Target, chloramphenicol phosphotransferase from Alphaproteobacteria: MSAKVITVNGTSSVGKSSTIKALQSITSDPFMHVKFDAFLEMLPTSMFGHPDGIDFETVQIDGKPSVTIEMGKNMLNALRGMRSAVAALASEGNNQIVDDVMLGATNQQHYRKVMSDAEIQFVGLFAPLEILEQREKSRGDRQIGLARWQYDRVHAGVDYDLEIDTSAFSPNECARKIAEYFGLG

Starting design, a 67-residue minibinder: SEEEREKIKKELLEMFMSEIRRAKKLRKNGDDGENEELIKEAERIMSEIITILKEEFGLSIWSYVIN

Backbone model:
Amino acid sequence: MSAKVITVNGTSSVGKSSTIKALQSITSDPFMHVKFDAFLEMLPTSMFGHPDGIDFETVQIDGKPSVTIEMGKNMLNALRGMRSAVAALASEGNNQIVDDVMLGATNQQHYRKVMSDAEIQFVGLFAPLEILEQREKSRGDRQIGLARWQYDRVHAGVDYDLEIDTSAFSPNECARKIAEYFGLG
Amino acid sequence: SEEEREKIKKELLEMFMSEIRRAKKLRKNGDDGENEELIKEAERIMSEIITILKEEFGLSIWSYVIN
């Protein structure tokens, strides 16, 4: 049987990690948690804060902090590599939930290209910006302004199979919706 | 208390980010002046902070700035 690959895309602080952990606990077959962050952690530390790696800057938009992200060639190569690795894992029978911060339709197009002979599903997690910023402030382990910059970028032109409002549903409820919709457990 | 621990953690993270911003500027100065000593110093500072955040706080700097 072909592996099942579920992408979960959304801004920082939308609830991706908590939803994915809940989902892993209820599926009948095991699903790997493939993390966007884990691929960045493979880069040498010299690429952090570097124009050829990842660079960032806090700016003010409408009087509120917004963290711009600039992805250099080495970061872009790592992320394209991640999407290709998802395809390779799927070809070996690994079910996956992919924890992603996509920057629009181009990333989705690449997933579809590398997964052309296999099935991949796209879940979008959403919440109002004010709620995202409140969660960001409350959690204290993220730069303030990540959600504001990402809000209009991560979903741009993306076609989802399922969209969920995480301001309306708990992580467990979001996980059950995903599992039921795709028949995962 | 939990509030005191979270306040201290937040203050340390802000201090580390301030140090990272200084290191980014130091590297740019080293690049502009072709000064390998400044580049190496900047990279050392960033590497130490990244290591401390991971080992002492269980926090990926990559997650902190992007995810």

The site on the target includes nonpolar residues such as F36, L40, F48, I54 and F56, charged ones such as K16, D37, E41 and D55, and a loop running from G140 to Q143. The binder has three helices and a short tail. All structures and outcomes here are computed, and none has been confirmed by experiment. Each step makes substitutions in the template, the best design so far, and is judged against it.

## Step 1: W62D

Q: Give a verdict on W62D: is predicted binding tighter, looser or the same?

A: Much looser. In the binder's third helix, W62 rests against target L40, E41, L43, M47, F48 and I54. With aspartate, no reliable bound structure emerges. A small, charged side chain probably cannot cover this largely nonpolar patch, and it may also repel target E41.

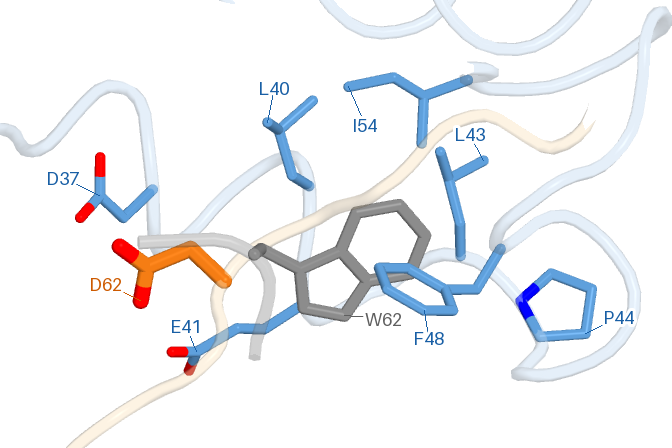
W62D overlaid on the template's pose near target L40, E41, F48 and I54, with the old side chain gray, the new one orange and target residues blue. These views use one predicted model apiece and draw its polar contacts as dashes; only those that persist from model to model count as bonds in the text.

## Step 2: K54V

Q: Is predicted binding enhanced by K54V?

A: No, it is essentially unaltered. Valine removes the salt bridge from the binder's second helix to target E41, while binder K24 gains one with target E57. The lost bridge appears dispensable or compensated. The template keeps K54.

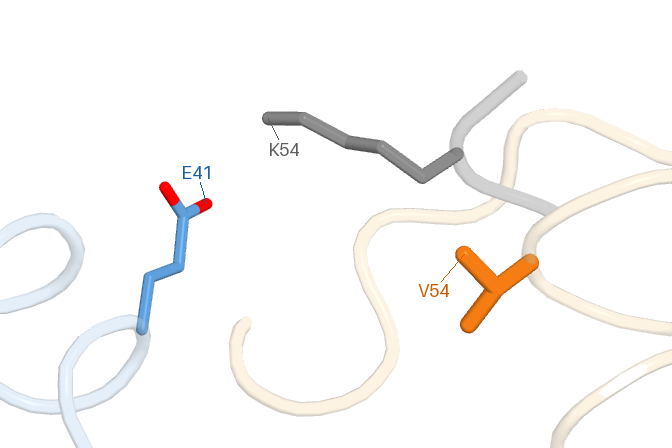
K54V beside target E41.

## Step 3: I66G

Q: Predict the consequence of I66G for target engagement.

A: Probably weaker engagement. In the binder's tail, I66 lies against target F36, I54 and I69, and its backbone hydrogen-bonds to target Q150. Glycine only grazes this area, likely leaving nonpolar surface uncovered and the tail more flexible.

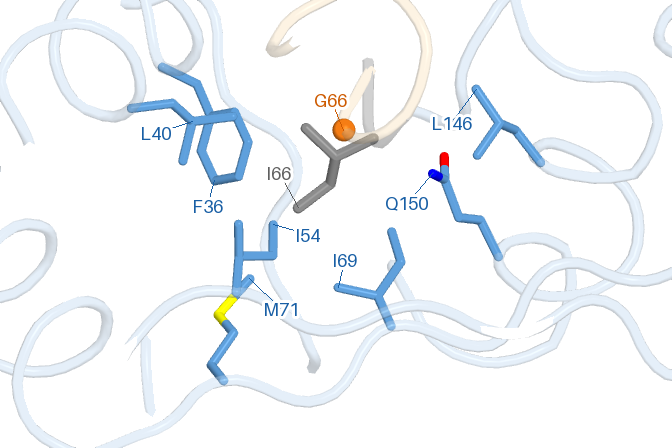
I66G among target F36, I54, I69 and Q150.

## Step 4: R5K

Q: Classify the effect of R5K on predicted affinity: enhancing, neutral or detrimental?

A: Strongly enhancing. Neither side chain at this first-helix position makes lasting contact with the target. Elsewhere, binder F16 gains contact with target F48 and binder R27 with the backbone of target G49, while binder I50 loses its contacts. These shifts do not clearly explain so large a gain. R5K enters the template.

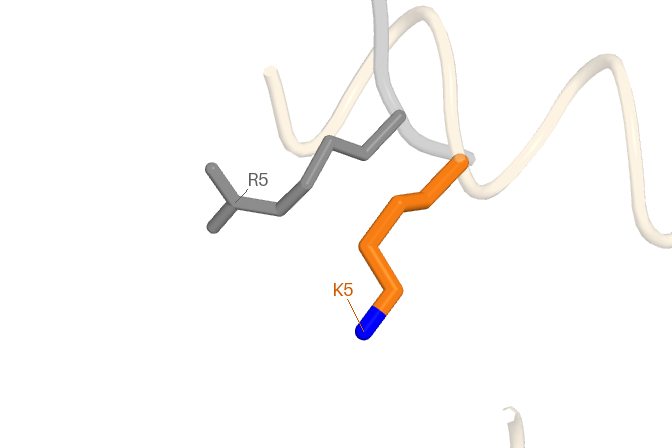
R5K, with the earlier binder overlaid on the new pose and no target residue near enough to show.

## Step 5: E19Q

Q: Would E19Q make the binder better?

A: Probably not; predicted binding looks unchanged. Neither glutamate nor glutamine at this first-helix position engages the target, so the charge seems to matter little. The template keeps E19.

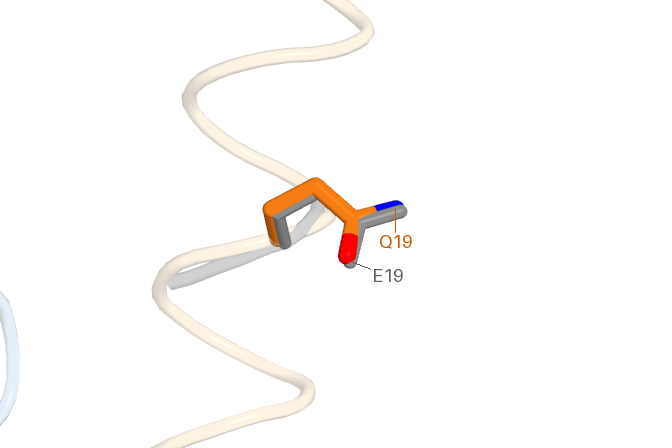
E19Q, with no target residue near enough to show.

## Step 6: E6R+F16L

Q: Is E6R+F16L expected to be a help, a hindrance or neither for binding?

A: A large hindrance. In the first helix, E6 only brushes target G140, and arginine finds no stable partner. Leucine loses the contact that binder F16 makes with target F48. Losing that aromatic pairing is a plausible cause, but the two substitutions are not tested separately.

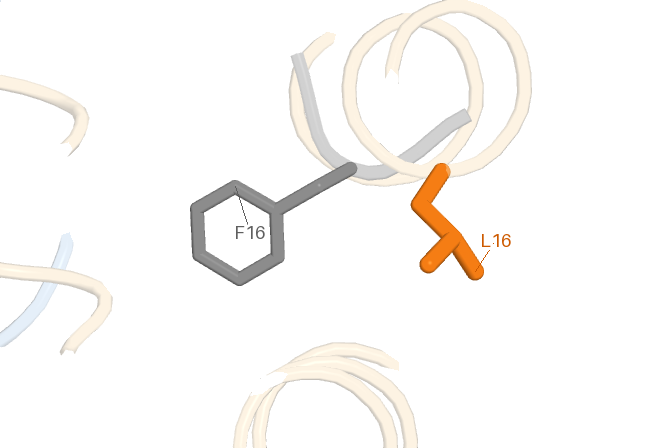
F16L, with the earlier binder overlaid on the new pose and no target residue near enough to show.

## Step 7: S47R+Y64H

Q: Does S47R+Y64H make predicted binding tighter, looser or the same?

A: About the same. In the second helix, arginine retains serine's hydrogen bond to target T45. In the third, histidine lies along target D141, R142 and Q143 as tyrosine does, and keeps the backbone pairing with Q143. Another flat ring seems able to do this job. Neither substitution is carried forward.

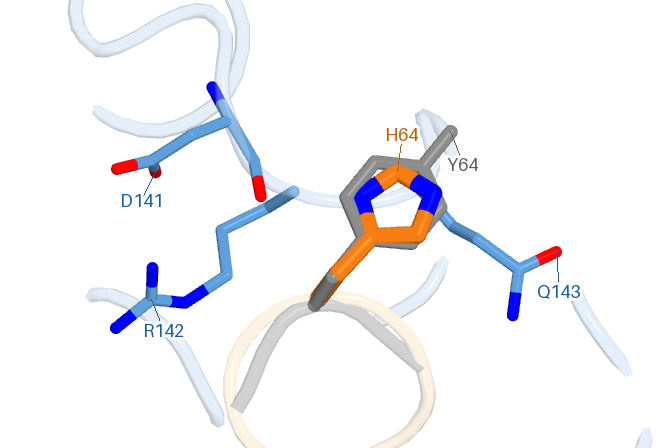
Y64H against target D141, R142 and Q143.

## Step 8: K24T+I66L

Q: Does K24T+I66L enhance modelled binding?

A: No, it is greatly diminished. Threonine is too short and uncharged to replace the salt bridge from K24, in the first helix, to target D55. Neighboring binder F16 and I20 also lose contact with target F48. L66 preserves isoleucine's contacts, so K24T is the likelier cause, though this remains an inference.

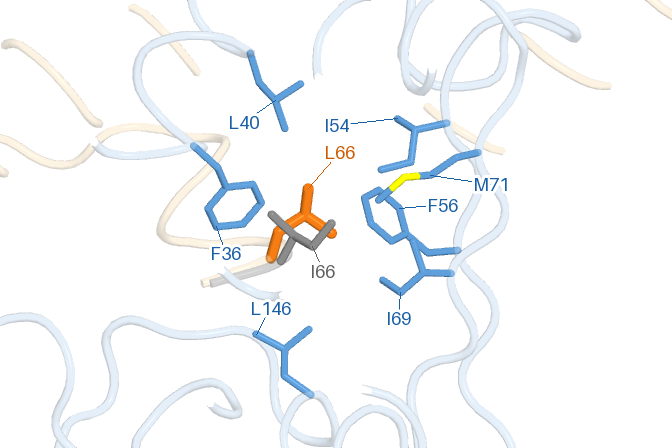
I66L among target F36, I54 and I69.

## Step 9: W62I+N67Y

Q: Predict how W62I+N67Y affects target engagement.

A: Probably much weaker engagement. Isoleucine is nonpolar but smaller than tryptophan, and no longer reaches target L43, I54 or M75 or hydrogen-bonds to the backbone of target L40. At the binder's end, tyrosine loses N67's hydrogen bonds to target K16, D37 and R142. Either loss could account for the drop.

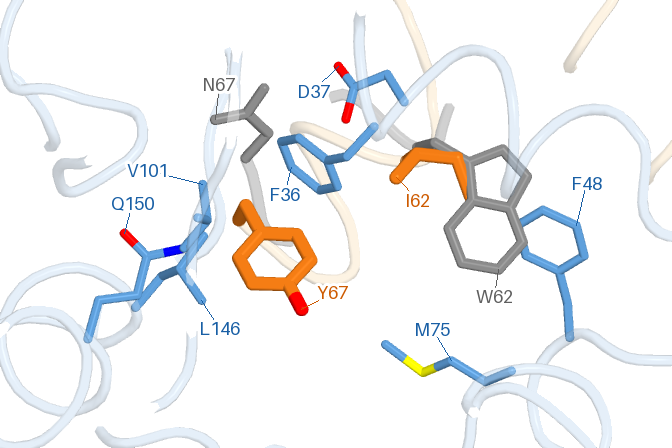
W62I+N67Y near target F36, D37, F48, M75 and V101.

## Step 10: K10R+I20V

Q: Is K10R+I20V enhancing, neutral or detrimental for predicted affinity?

A: Enhancing. Both lie in the first helix, where position 10 has no persistent target contact before or after. I20 touches target F48, whereas V20 touches both F48 and F56. The smaller side chain may let the helix settle against both rings, although neither substitution can be credited alone. Both join R5K in the template.

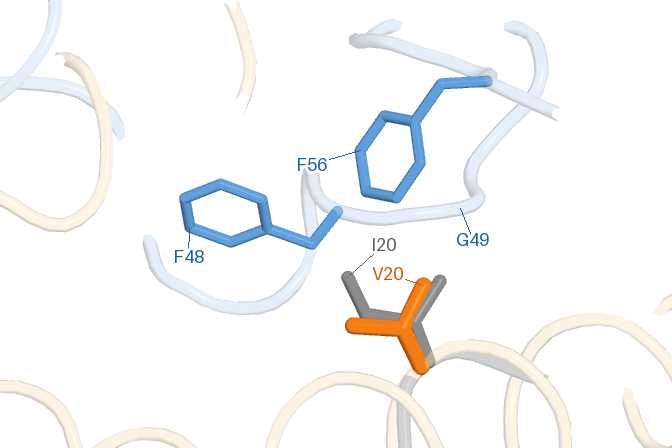
I20V beside target F48, G49 and F56.

## Step 11: E43D+K54F

Q: Would E43D+K54F improve the binder?

A: Probably not; predicted binding looks much worse. In the second helix, the shorter aspartate loses E43's contact with target S46. Phenylalanine gives up the salt bridge to target E41 and gains no partner. Step 2 tolerates losing that bridge, which points toward E43D or phenylalanine's bulk, without separating them.

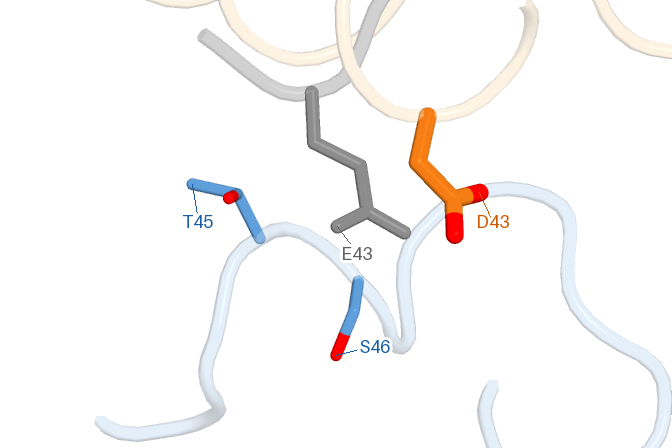
E43D near target T45 and S46.

## Step 12: Y64L+N67R

Q: What is your prediction for Y64L+N67R: a help to binding, a hindrance or neither?

A: A large hindrance. Leucine keeps only tyrosine's contact with target R142 and loses the backbone pairing with target Q143. Arginine forms salt bridges with target D37 and D99, but brings positive charge close to target K16 and loses several of asparagine's hydrogen bonds. The new bridges apparently cannot offset the combined costs.

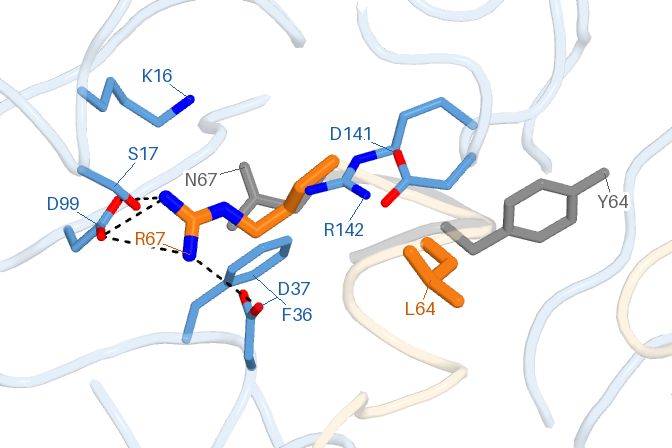
Y64L+N67R near target K16, D37, D99, D141 and R142.

## Step 13: Y64A+I66Q

Q: Give a verdict on Y64A+I66Q: tighter, looser or the same in predicted binding?

A: Much looser. Both positions keep their backbone hydrogen bonds, to target Q143 and Q150 respectively. However, alanine loses the ring's packing along the target loop, and polar glutamine loses contact with target I54. Backbone bonds alone seem insufficient, though each substitution's share is unknown.

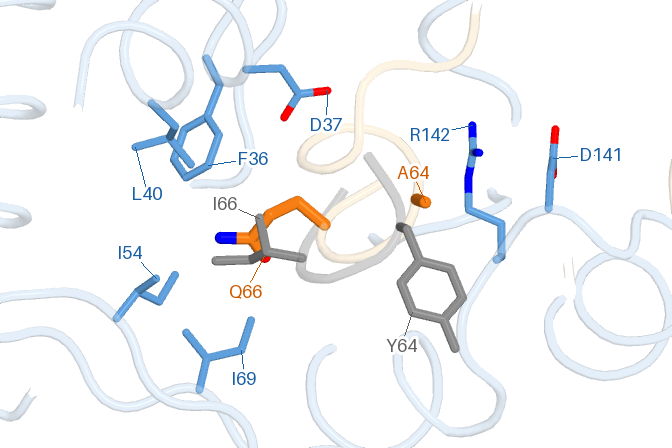
Y64A+I66Q near target F36, I54, D141 and R142.

## Step 14: V20W

Q: Is binding predicted to be enhanced by V20W?

A: No, it is greatly diminished. Tryptophan adds target G49 and D55 to valine's contacts with F48 and F56. Yet binder M17 loses target F56, and binder I66 loses target I54. The large ring probably crowds a space suited to valine or isoleucine, disturbing the fit elsewhere.

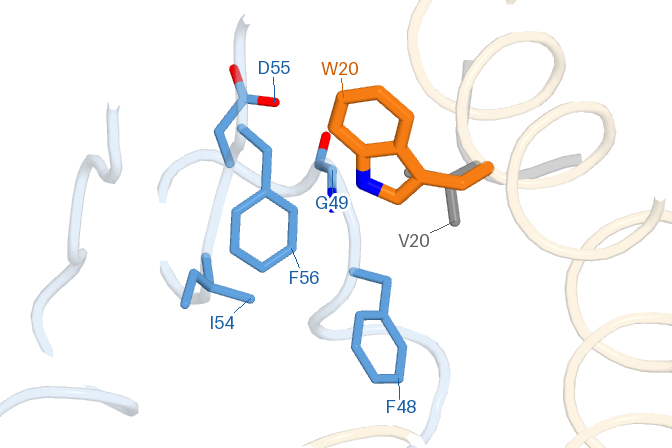
V20W among target F48, G49, D55 and F56.

## Step 15: L13F+L59I

Q: Predict the consequence of L13F+L59I for target engagement.

A: Probably no change in engagement. In the first helix, L13 only skims target G140, while phenylalanine rests on target D141. In the loop before the third helix, isoleucine loses most of L59's contact with D141. The effects may cancel, or both may be minor. The template stays as it is.

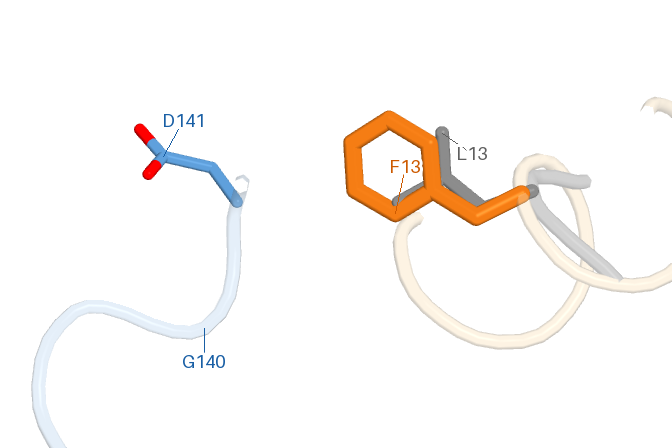
L13F beside target G140 and D141.

## What the predictions favor

The best design, R5K+K10R+I20V, is predicted to bind far better than the start: SEEEKEKIKRELLEMFMSEVRRAKKLRKNGDDGENEELIKEAERIMSEIITILKEEFGLSIWSYVIN

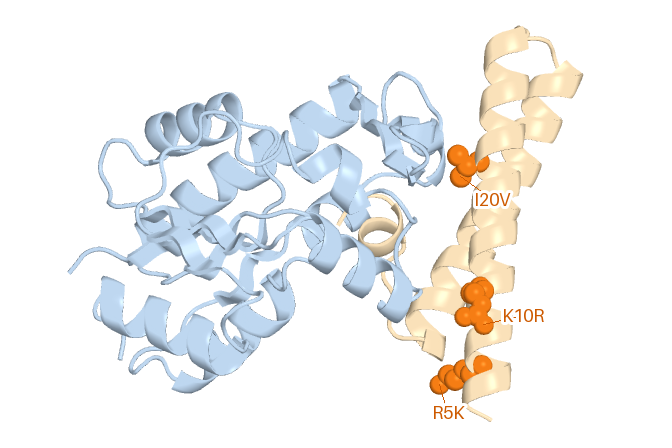
The final complex, with the target pale blue, the binder pale orange and the side chains that differ from the start as orange spheres.

The predictions favor an interface carried by the binder's third helix and tail, with tryptophan at 62 covering the target patch around L40, F48 and I54, and a branched nonpolar residue at 66 against target F36. Paired substitutions suggest a flat ring at 64, tyrosine or histidine, along target D141 to Q143, and a compact hydrogen-bonding asparagine at 67 between target K16 and D37.

In the first helix, they favor a modest nonpolar side chain at 20 against target F48 and F56 and, less certainly, phenylalanine at 16 and lysine at 24 facing target D55. K5 is favored for reasons the contacts leave unclear, and R10 only in combination with V20. Binder positions 19 and 54 tolerate glutamine and valine respectively.

They argue against a small acidic residue at binder position 62, glycine at 66, great bulk at 20 and, more tentatively, large replacements for N67 or shortening E43.